# Reshaping a nanobody against ThiS

The target is the sulfur carrier protein ThiS from *Flexistipes sinusarabici*.

Target sequence: MKLFVNDEEKHIEKDALLLHDLLLENGVENPDTVVVQLNGEFVEKGSYRKTYAKENDKVDFLYFVGGGRYERFNY

Starting nanobody, numbered sequentially along its chain: QVQLQESGGGLVQAGGSLRLSCAASGSISSNRILGWYRQAPGKQRELVAVIVESYTILADSVKGRFTISRDNAKNTVYLQMDSLRPEDTAVYYCNAMRFRSREDDYWGQGTQVTVSS

Predicted structure:
Amino acid sequence: MKLFVNDEEKHIEKDALLLHDLLLENGVENPDTVVVQLNGEFVEKGSYRKTYAKENDKVDFLYFVGGGRYERFNY
Amino acid sequence: QVQLQESGGGLVQAGGSLRLSCAASGSISSNRILGWYRQAPGKQRELVAVIVESYTILADSVKGRFTISRDNAKNTVYLQMDSLRPEDTAVYYCNAMRFRSREDDYWGQGTQVTVSS
């Protein structure tokens, strides 16, 4: 499937992927510390293991690191 | 353009309580993350709490003592601070950050909280 993760096109050899697993694959060590928007809408933190990313979905996430700062995931 | 103004800071004895308010001069969209940060003298600014629609994230150092909430009708964000300790002494800043860009973050000017032993 094709996804847009933090405005970057990603290709994944699956038809769907849990948001929790998508965060892990994108280098997030603790998905519970992450704020996620799926197609522009916030996802409840407890739902990451129940919500799938699918073909053409836009997933944006932001996490807080070291000393309470927030960071965008950037390359 | 949105301006944020903190109020409710002051001097309080250890074990006491304060409630901080952050009033916005305009509508804050639901796509912003609202929060409280603090900075003690000689330290980096640190996260205290953020509120995202219906759930919150609190720093470990304040869990069980602080609560963040908002009142959309009053366009105001609150930080309820209970069981205050001297180490909570800092300037407290309100923040409204954009999810997608740092360039459009709004910060208040800060309110001093001083906790005496």

Every structure and effect on binding described here comes from a prediction model rather than from measurement.

## Step 1

How does the starting nanobody respond to Ser30→Tyr in CDR1 and Tyr55→Ile in CDR2?

The pair brings a large predicted gain and becomes the reference, the best design so far. Ile55 keeps the tyrosine's contacts with target Glu44 and Lys45 and adds Phe42, whose ring may suit a branched hydrophobic neighbor. Tyr30 makes no steady contact, while the nanobody's framework gains contacts at target Gly66 and Gly68. Neither replacement can be credited alone.

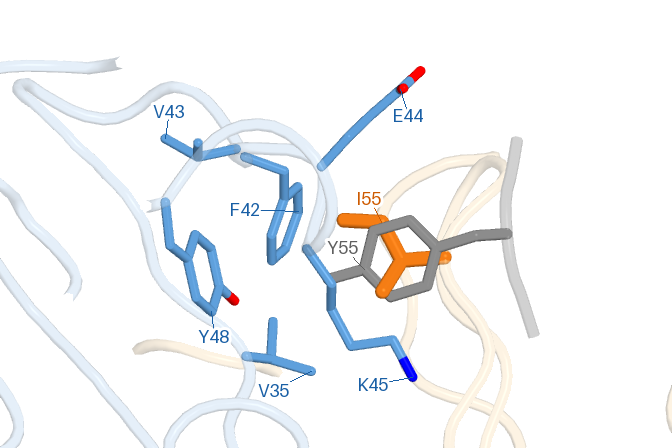
Tyr55→Ile near target Phe42, Glu44 and Lys45, with the old side chain gray, the new one orange and target residues blue. Throughout, dashed lines are the polar contacts of just the one model drawn; the text counts only contacts that most of the models share.

## Step 2

What follows from Glu53→Val and Ile57→Asn in CDR2?

The variant scores far below the reference, with no reliable placement on the target. Glu53 lies against target Phe42, and Ile57 against Thr33, Val34, Val35, Lys45 and Phe64. Polar asparagine may fit that largely hydrophobic patch poorly.

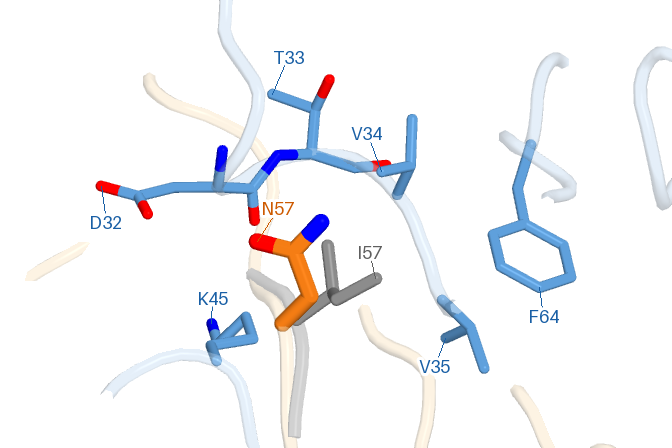
Ile57→Asn, laid onto the earlier design's pose, near target Thr33, Val35 and Phe64.

## Step 3

What about Ser54→Thr in CDR2, with Arg98→Asp and Arg100→His in CDR3?

They are predicted to improve binding and are carried forward. Thr54 preserves a hydrogen bond to target Glu44. His100 preserves one to target Gln37 and also rests against Asp60, though Asp98 loses the backbone bond to Arg69. Nanobody Tyr30 now touches target Glu41 and Phe42 and bonds to the latter's backbone, which may contribute to the gain.

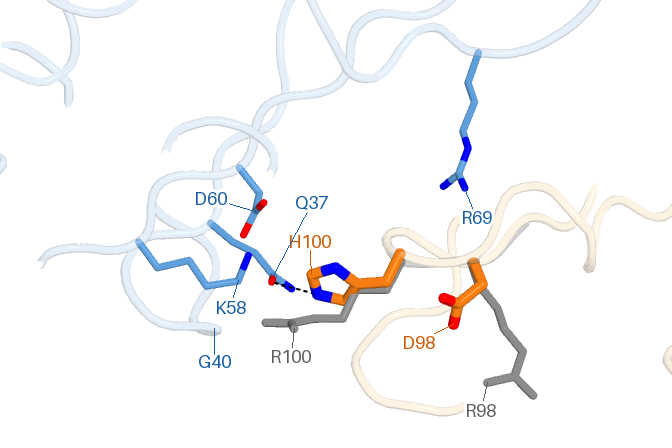
Arg100→His and Arg98→Asp near target Gln37, Asp60 and Arg69.

## Step 4

How does CDR3 fare with Asp98→Tyr, Phe99→Val and Arg102→His?

The calculation strongly disfavors them and finds no convincing complex. Asp98 and Arg102 contribute little contact in the reference, but Phe99 meets target Val35, Gln37, Phe42, Asp60, Phe61 and Leu62. Valine is probably too small to cover these strand residues.

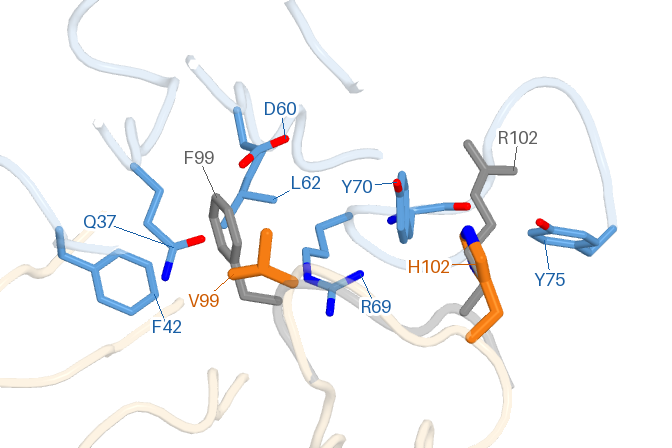
Phe99→Val and Arg102→His near target Phe42, Leu62 and Arg69.

## Step 5

Where do Tyr30→Trp, Ile55→Leu and Arg102→Lys leave the design?

It ranks far lower. Trp30, lacking tyrosine's hydroxyl, loses its hold on target Glu41 and Phe42. Leu55, branched differently from isoleucine, trades target Val35 and Lys45 for Val43 and Glu44. Lys102 settles against target Arg69, but nanobody Asn31 and Thr54 lose their hydrogen bonds. Even conservative replacements appear able to disturb this fit.

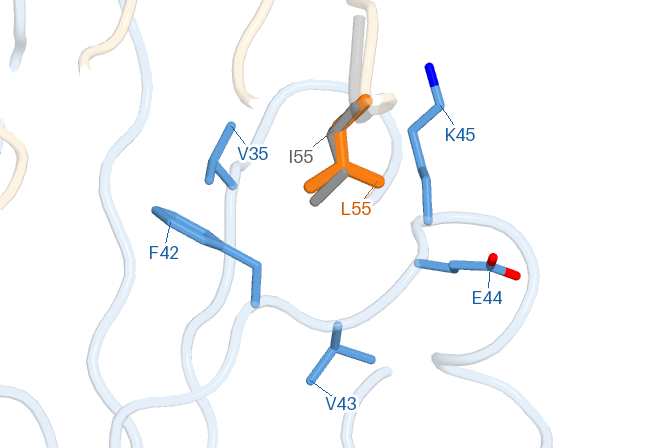
Ile55→Leu near target Val35, Phe42, Val43, Glu44 and Lys45.

## Step 6

What happens when Glu53→Lys accompanies Arg102→Lys?

The result is a predicted loss. Lys53 still lies against target Phe42 despite the reversed charge, and Lys102 again meets Arg69, another positive residue. Nanobody Tyr30 loses its contacts with target Glu41 and Phe42, which may outweigh new contacts from nanobody Asn31 and Met97.

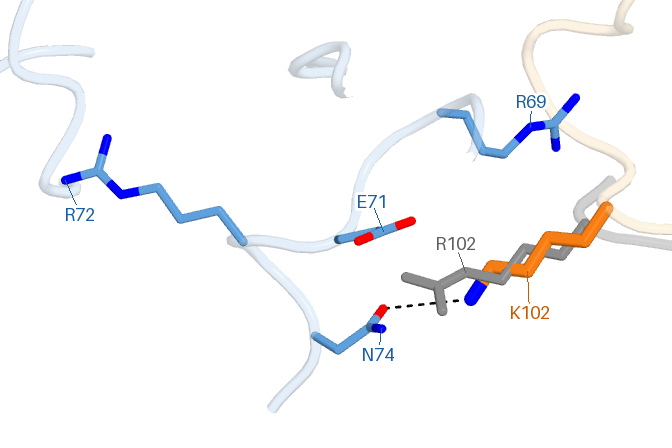
Arg102→Lys near target Arg69, Glu71 and Arg72.

## Step 7

How do Val52→Glu and Thr56→Ile in CDR2 combine with Asp98→Thr?

They are predicted to impair binding severely, leaving the binding position uncertain. Val52 sits against target Val35 and Phe42, where burying a charge is likely costly. Thr56 bonds to target Lys45 through the backbone and Asp98 has no steady contact, so their roles are harder to judge.

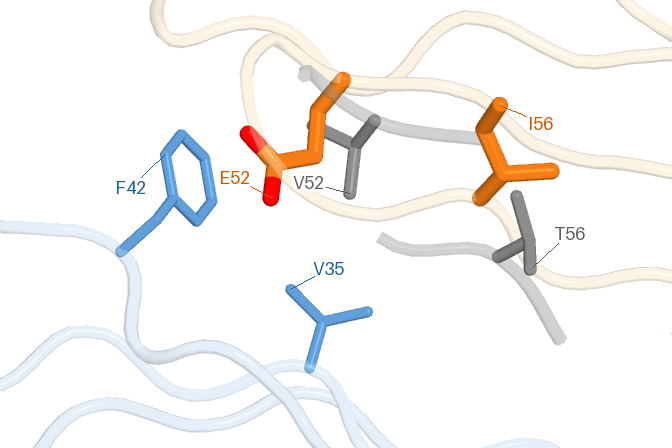
Val52→Glu and Thr56→Ile, shown with target Val35 and Phe42.

## Step 8

What is the effect of Ile55→Leu with Asp98→Tyr and Ser101→Ile?

A large predicted loss follows, without a dependable pose. Of the original residues, only Ile55 steadily touches the target, at Val35, Phe42 and Lys45. Leucine's shape may again be unsuitable, though the added bulk in CDR3 could also matter.

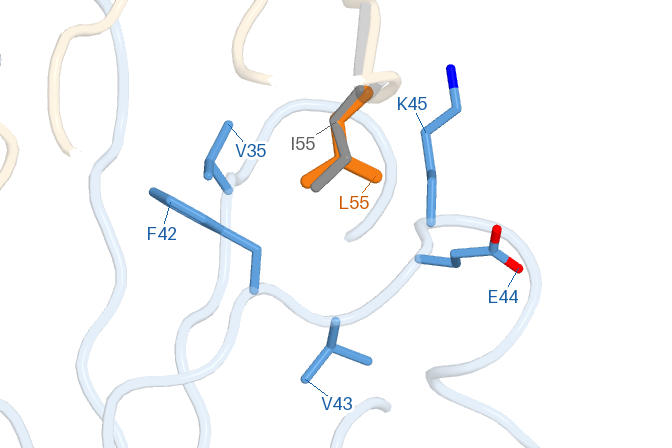
Ile55→Leu beside target Val35, Phe42 and Lys45.

## Step 9

What comes of Leu34→Met in CDR1, with Met97→Ser and Glu103→Asp in CDR3?

The calculation favors this set, which becomes the reference. Position 97 exchanges packing against target Phe64 for a hydrogen bond to Arg69, a plausible partner for serine's small hydroxyl group. Positions 34 and 103 have no steady target contact before or after, although indirect effects remain possible.

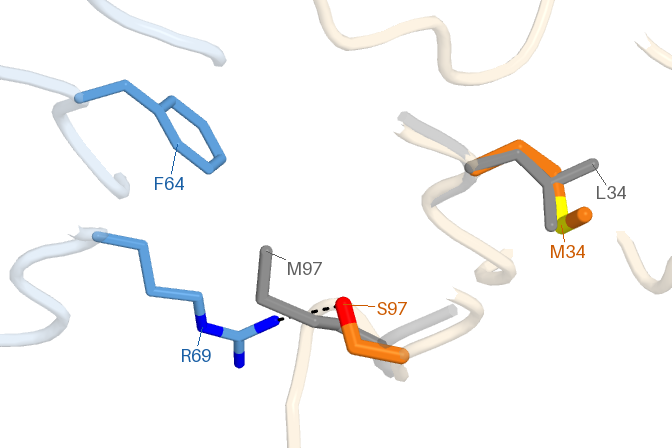
Met97→Ser and Leu34→Met, shown with target Phe64 and Arg69.

## Step 10

How do Tyr30→Glu, Thr56→His and Arg102→Phe compare?

They score far below the reference. Glu30 loses both the packing and the hydrogen bond at target Phe42, while His56 retains the backbone bond to Lys45. In the current reference, Arg102 forms a salt bridge with target Glu71, despite lying near positive Arg69. Phe102 touches target Leu62, Tyr70 and Glu71 but cannot pair charges, and nanobody Ser97 loses its hydrogen bond.

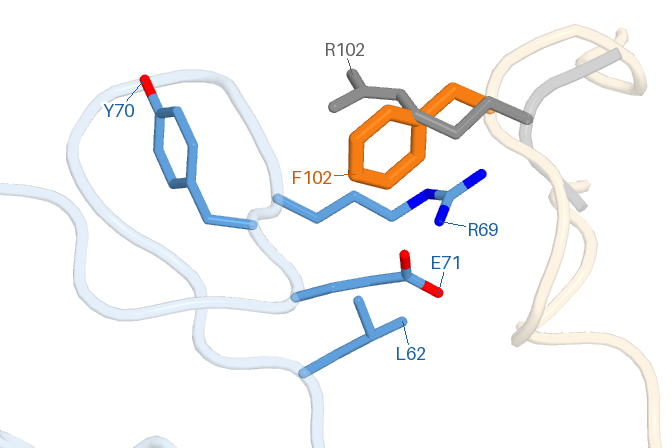
Arg102→Phe near target Leu62, Arg69, Tyr70 and Glu71.

## Step 11

What do Tyr30→Trp, Phe99→Met and Arg102→Gln do together?

This variant ranks much lower. Trp30 again finds no steady contact, and neutral Gln102 gives up the salt bridge to target Glu71. Flexible Met99 keeps most of phenylalanine's partners but misses target Val35. Nanobody Ile55 also leaves that valine, suggesting a looser hydrophobic center.

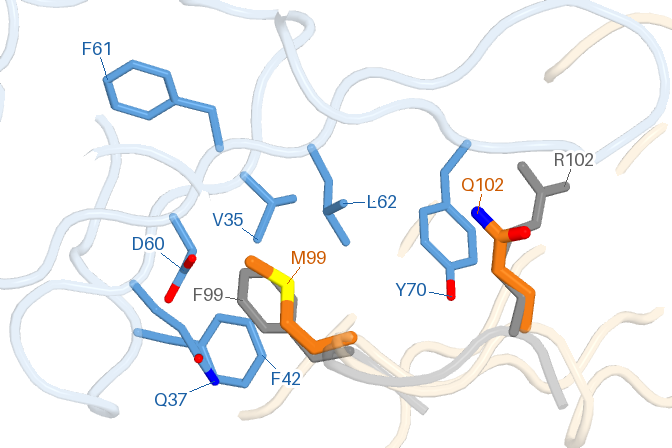
Phe99→Met and Arg102→Gln near target Val35, Phe42, Leu62 and Tyr70.

## Step 12

How does the model treat Tyr30→Leu, Val52→Leu and Ile55→Phe?

It strongly disfavors them and cannot place the nanobody with confidence. All three original residues touch target Phe42, and Val52 and Ile55 also share Val35. Enlarging both may crowd that surface, while Leu30 has no side-chain group for hydrogen bonding.

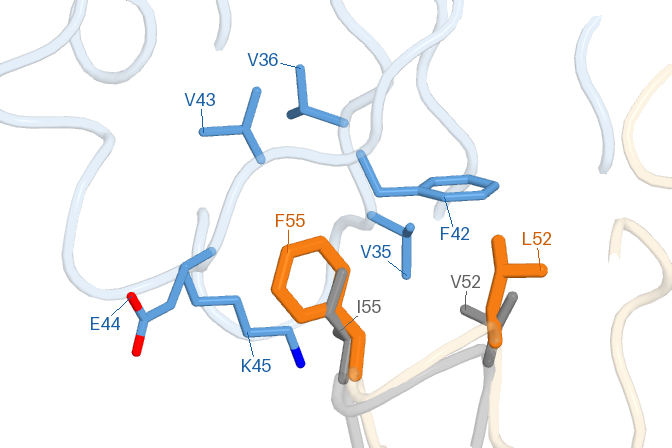
Ile55→Phe and Val52→Leu near target Val35, Phe42 and Lys45.

## Step 13

What results from Tyr30→Glu and Asn31→Tyr in CDR1, plus Arg102→Leu?

They are predicted to impair binding greatly. Glu30 loses target Phe42, and Tyr31 packs there instead, giving up asparagine's hydrogen bond to Gln37. Leu102 only grazes target Arg69, with no salt bridge to Glu71, and nanobody Ser97 loses its bond. The new packing apparently does not make up for these polar interactions.

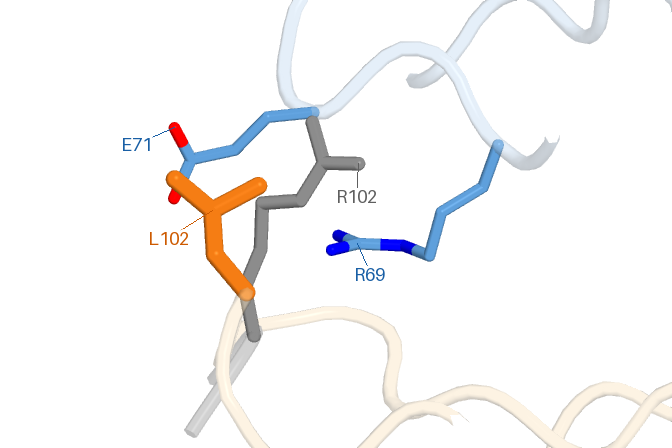
Arg102→Leu near target Arg69 and Glu71.

## Step 14

Where does the combination of Asn31→Val, Ile55→Leu and Ser97→Asn rank?

It ranks far below the reference, with no trustworthy pose. Valine cannot reproduce Asn31's side-chain hydrogen bonding near target Gln37, and Asn97 may not meet Arg69 as serine does. Leu55 recurs in a disfavored design, though always alongside other replacements.

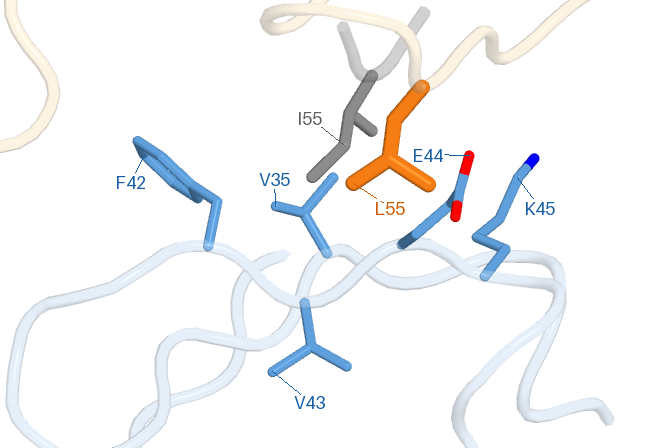
Ile55→Leu among target Val35, Phe42, Glu44 and Lys45.

## Step 15

How does Phe99→Trp perform with Arg102→Leu?

The pair gives a predicted loss. Trp99 keeps all of phenylalanine's partners and adds hydrogen bonds to target Gln37 and, through the backbone, Arg72. Leu102 trades the salt bridge for packing on target Leu62 and Tyr70. Meanwhile, nanobody Ser97, Asp98 and His100 lose their hydrogen bonds, so one residue's extra contacts may come at the loop's expense.

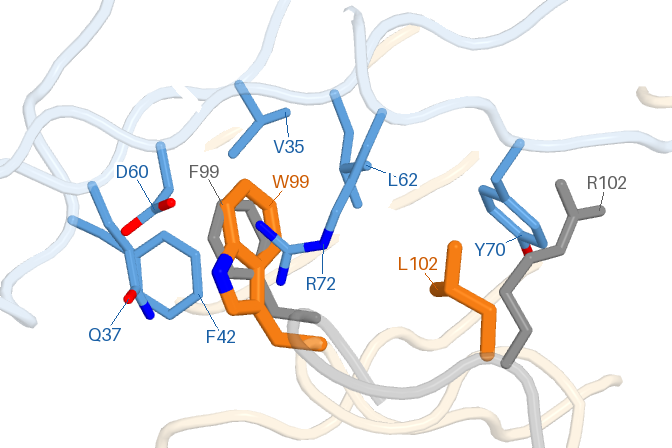
Phe99→Trp and Arg102→Leu near target Gln37, Phe42, Leu62, Tyr70 and Arg72.

## Step 16

What happens with Asp98→Ile and Phe99→Gly?

The calculation heavily disfavors them and yields no credible complex. In the reference, Asp98 now makes a backbone hydrogen bond to target Arg69. Gly99 removes the ring that spans the target's strands and adds flexibility, probably depriving CDR3 of its anchor.

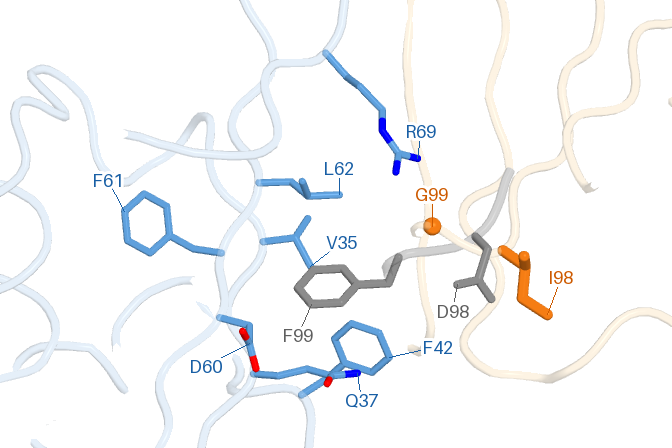
Phe99→Gly and Asp98→Ile, laid onto the earlier design's pose, near target Phe42, Leu62 and Arg69.

## Step 17

What about Thr56→Asn and Ile57→Leu in CDR2, with Ser101→Leu in CDR3?

They produce a large predicted loss. Asn56 keeps the backbone bond to target Lys45, and Leu57 holds Thr33 and Phe64 while exchanging Val34 for Lys45. Where Ser101 only brushes target Arg69, Leu101 reaches Leu62 and Arg72. Nanobody Ser97 and Asp98 both lose their bonds to target Arg69, perhaps because the loop shifts.

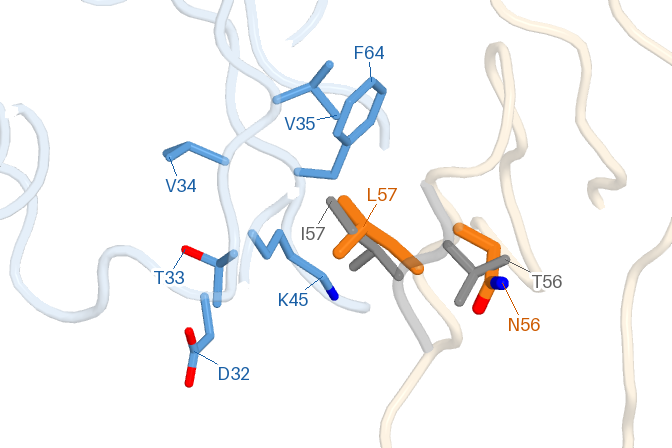
Ile57→Leu and Thr56→Asn near target Thr33, Val34, Lys45 and Phe64.

## The resulting design

The best design combines the replacements from steps 1, 3 and 9. It scores far above the start, and its predicted interface is moderately confident.

Final sequence: QVQLQESGGGLVQAGGSLRLSCAASGSISYNRIMGWYRQAPGKQRELVAVIVETITILADSVKGRFTISRDNAKNTVYLQMDSLRPEDTAVYYCNASDFHSRDDDYWGQGTQVTVSS

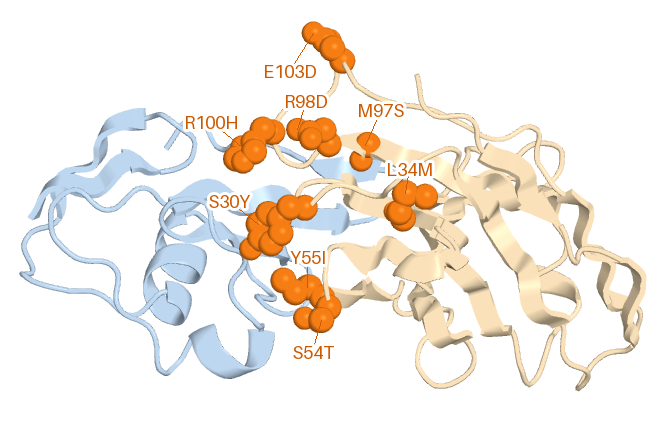
The whole final complex, with the target pale blue, the nanobody pale orange and side chains that differ from the start as orange spheres.

## What ThiS wants from a binder

The predictions favor hydrophobic cover for the target's strands. Nanobody Phe99 supplies a ring spanning target Val35, Phe42 and Leu62, while the compact, branched Val52 and Ile55 share Val35 and Phe42. Nanobody Ile33, Leu47, Val50 and Ile57 surround target Phe64.

Around this center, the favored design keeps specific polar partners. Nanobody Tyr30 bonds to the backbone of target Phe42, Asn31 and His100 to Gln37, and Ser97 and the Asp98 backbone to Arg69. The nanobody's Thr56 backbone bonds to target Lys45, and its Arg102 pairs with Glu71.

The calculation disfavors designs that shrink nanobody position 99, put charged or polar side chains at 52 or 57, swap Ile55 for leucine or phenylalanine, replace Tyr30, or gain packing while losing CDR3's polar bonds. Because every step combines replacements, these preferences are inferred from patterns rather than isolated effects.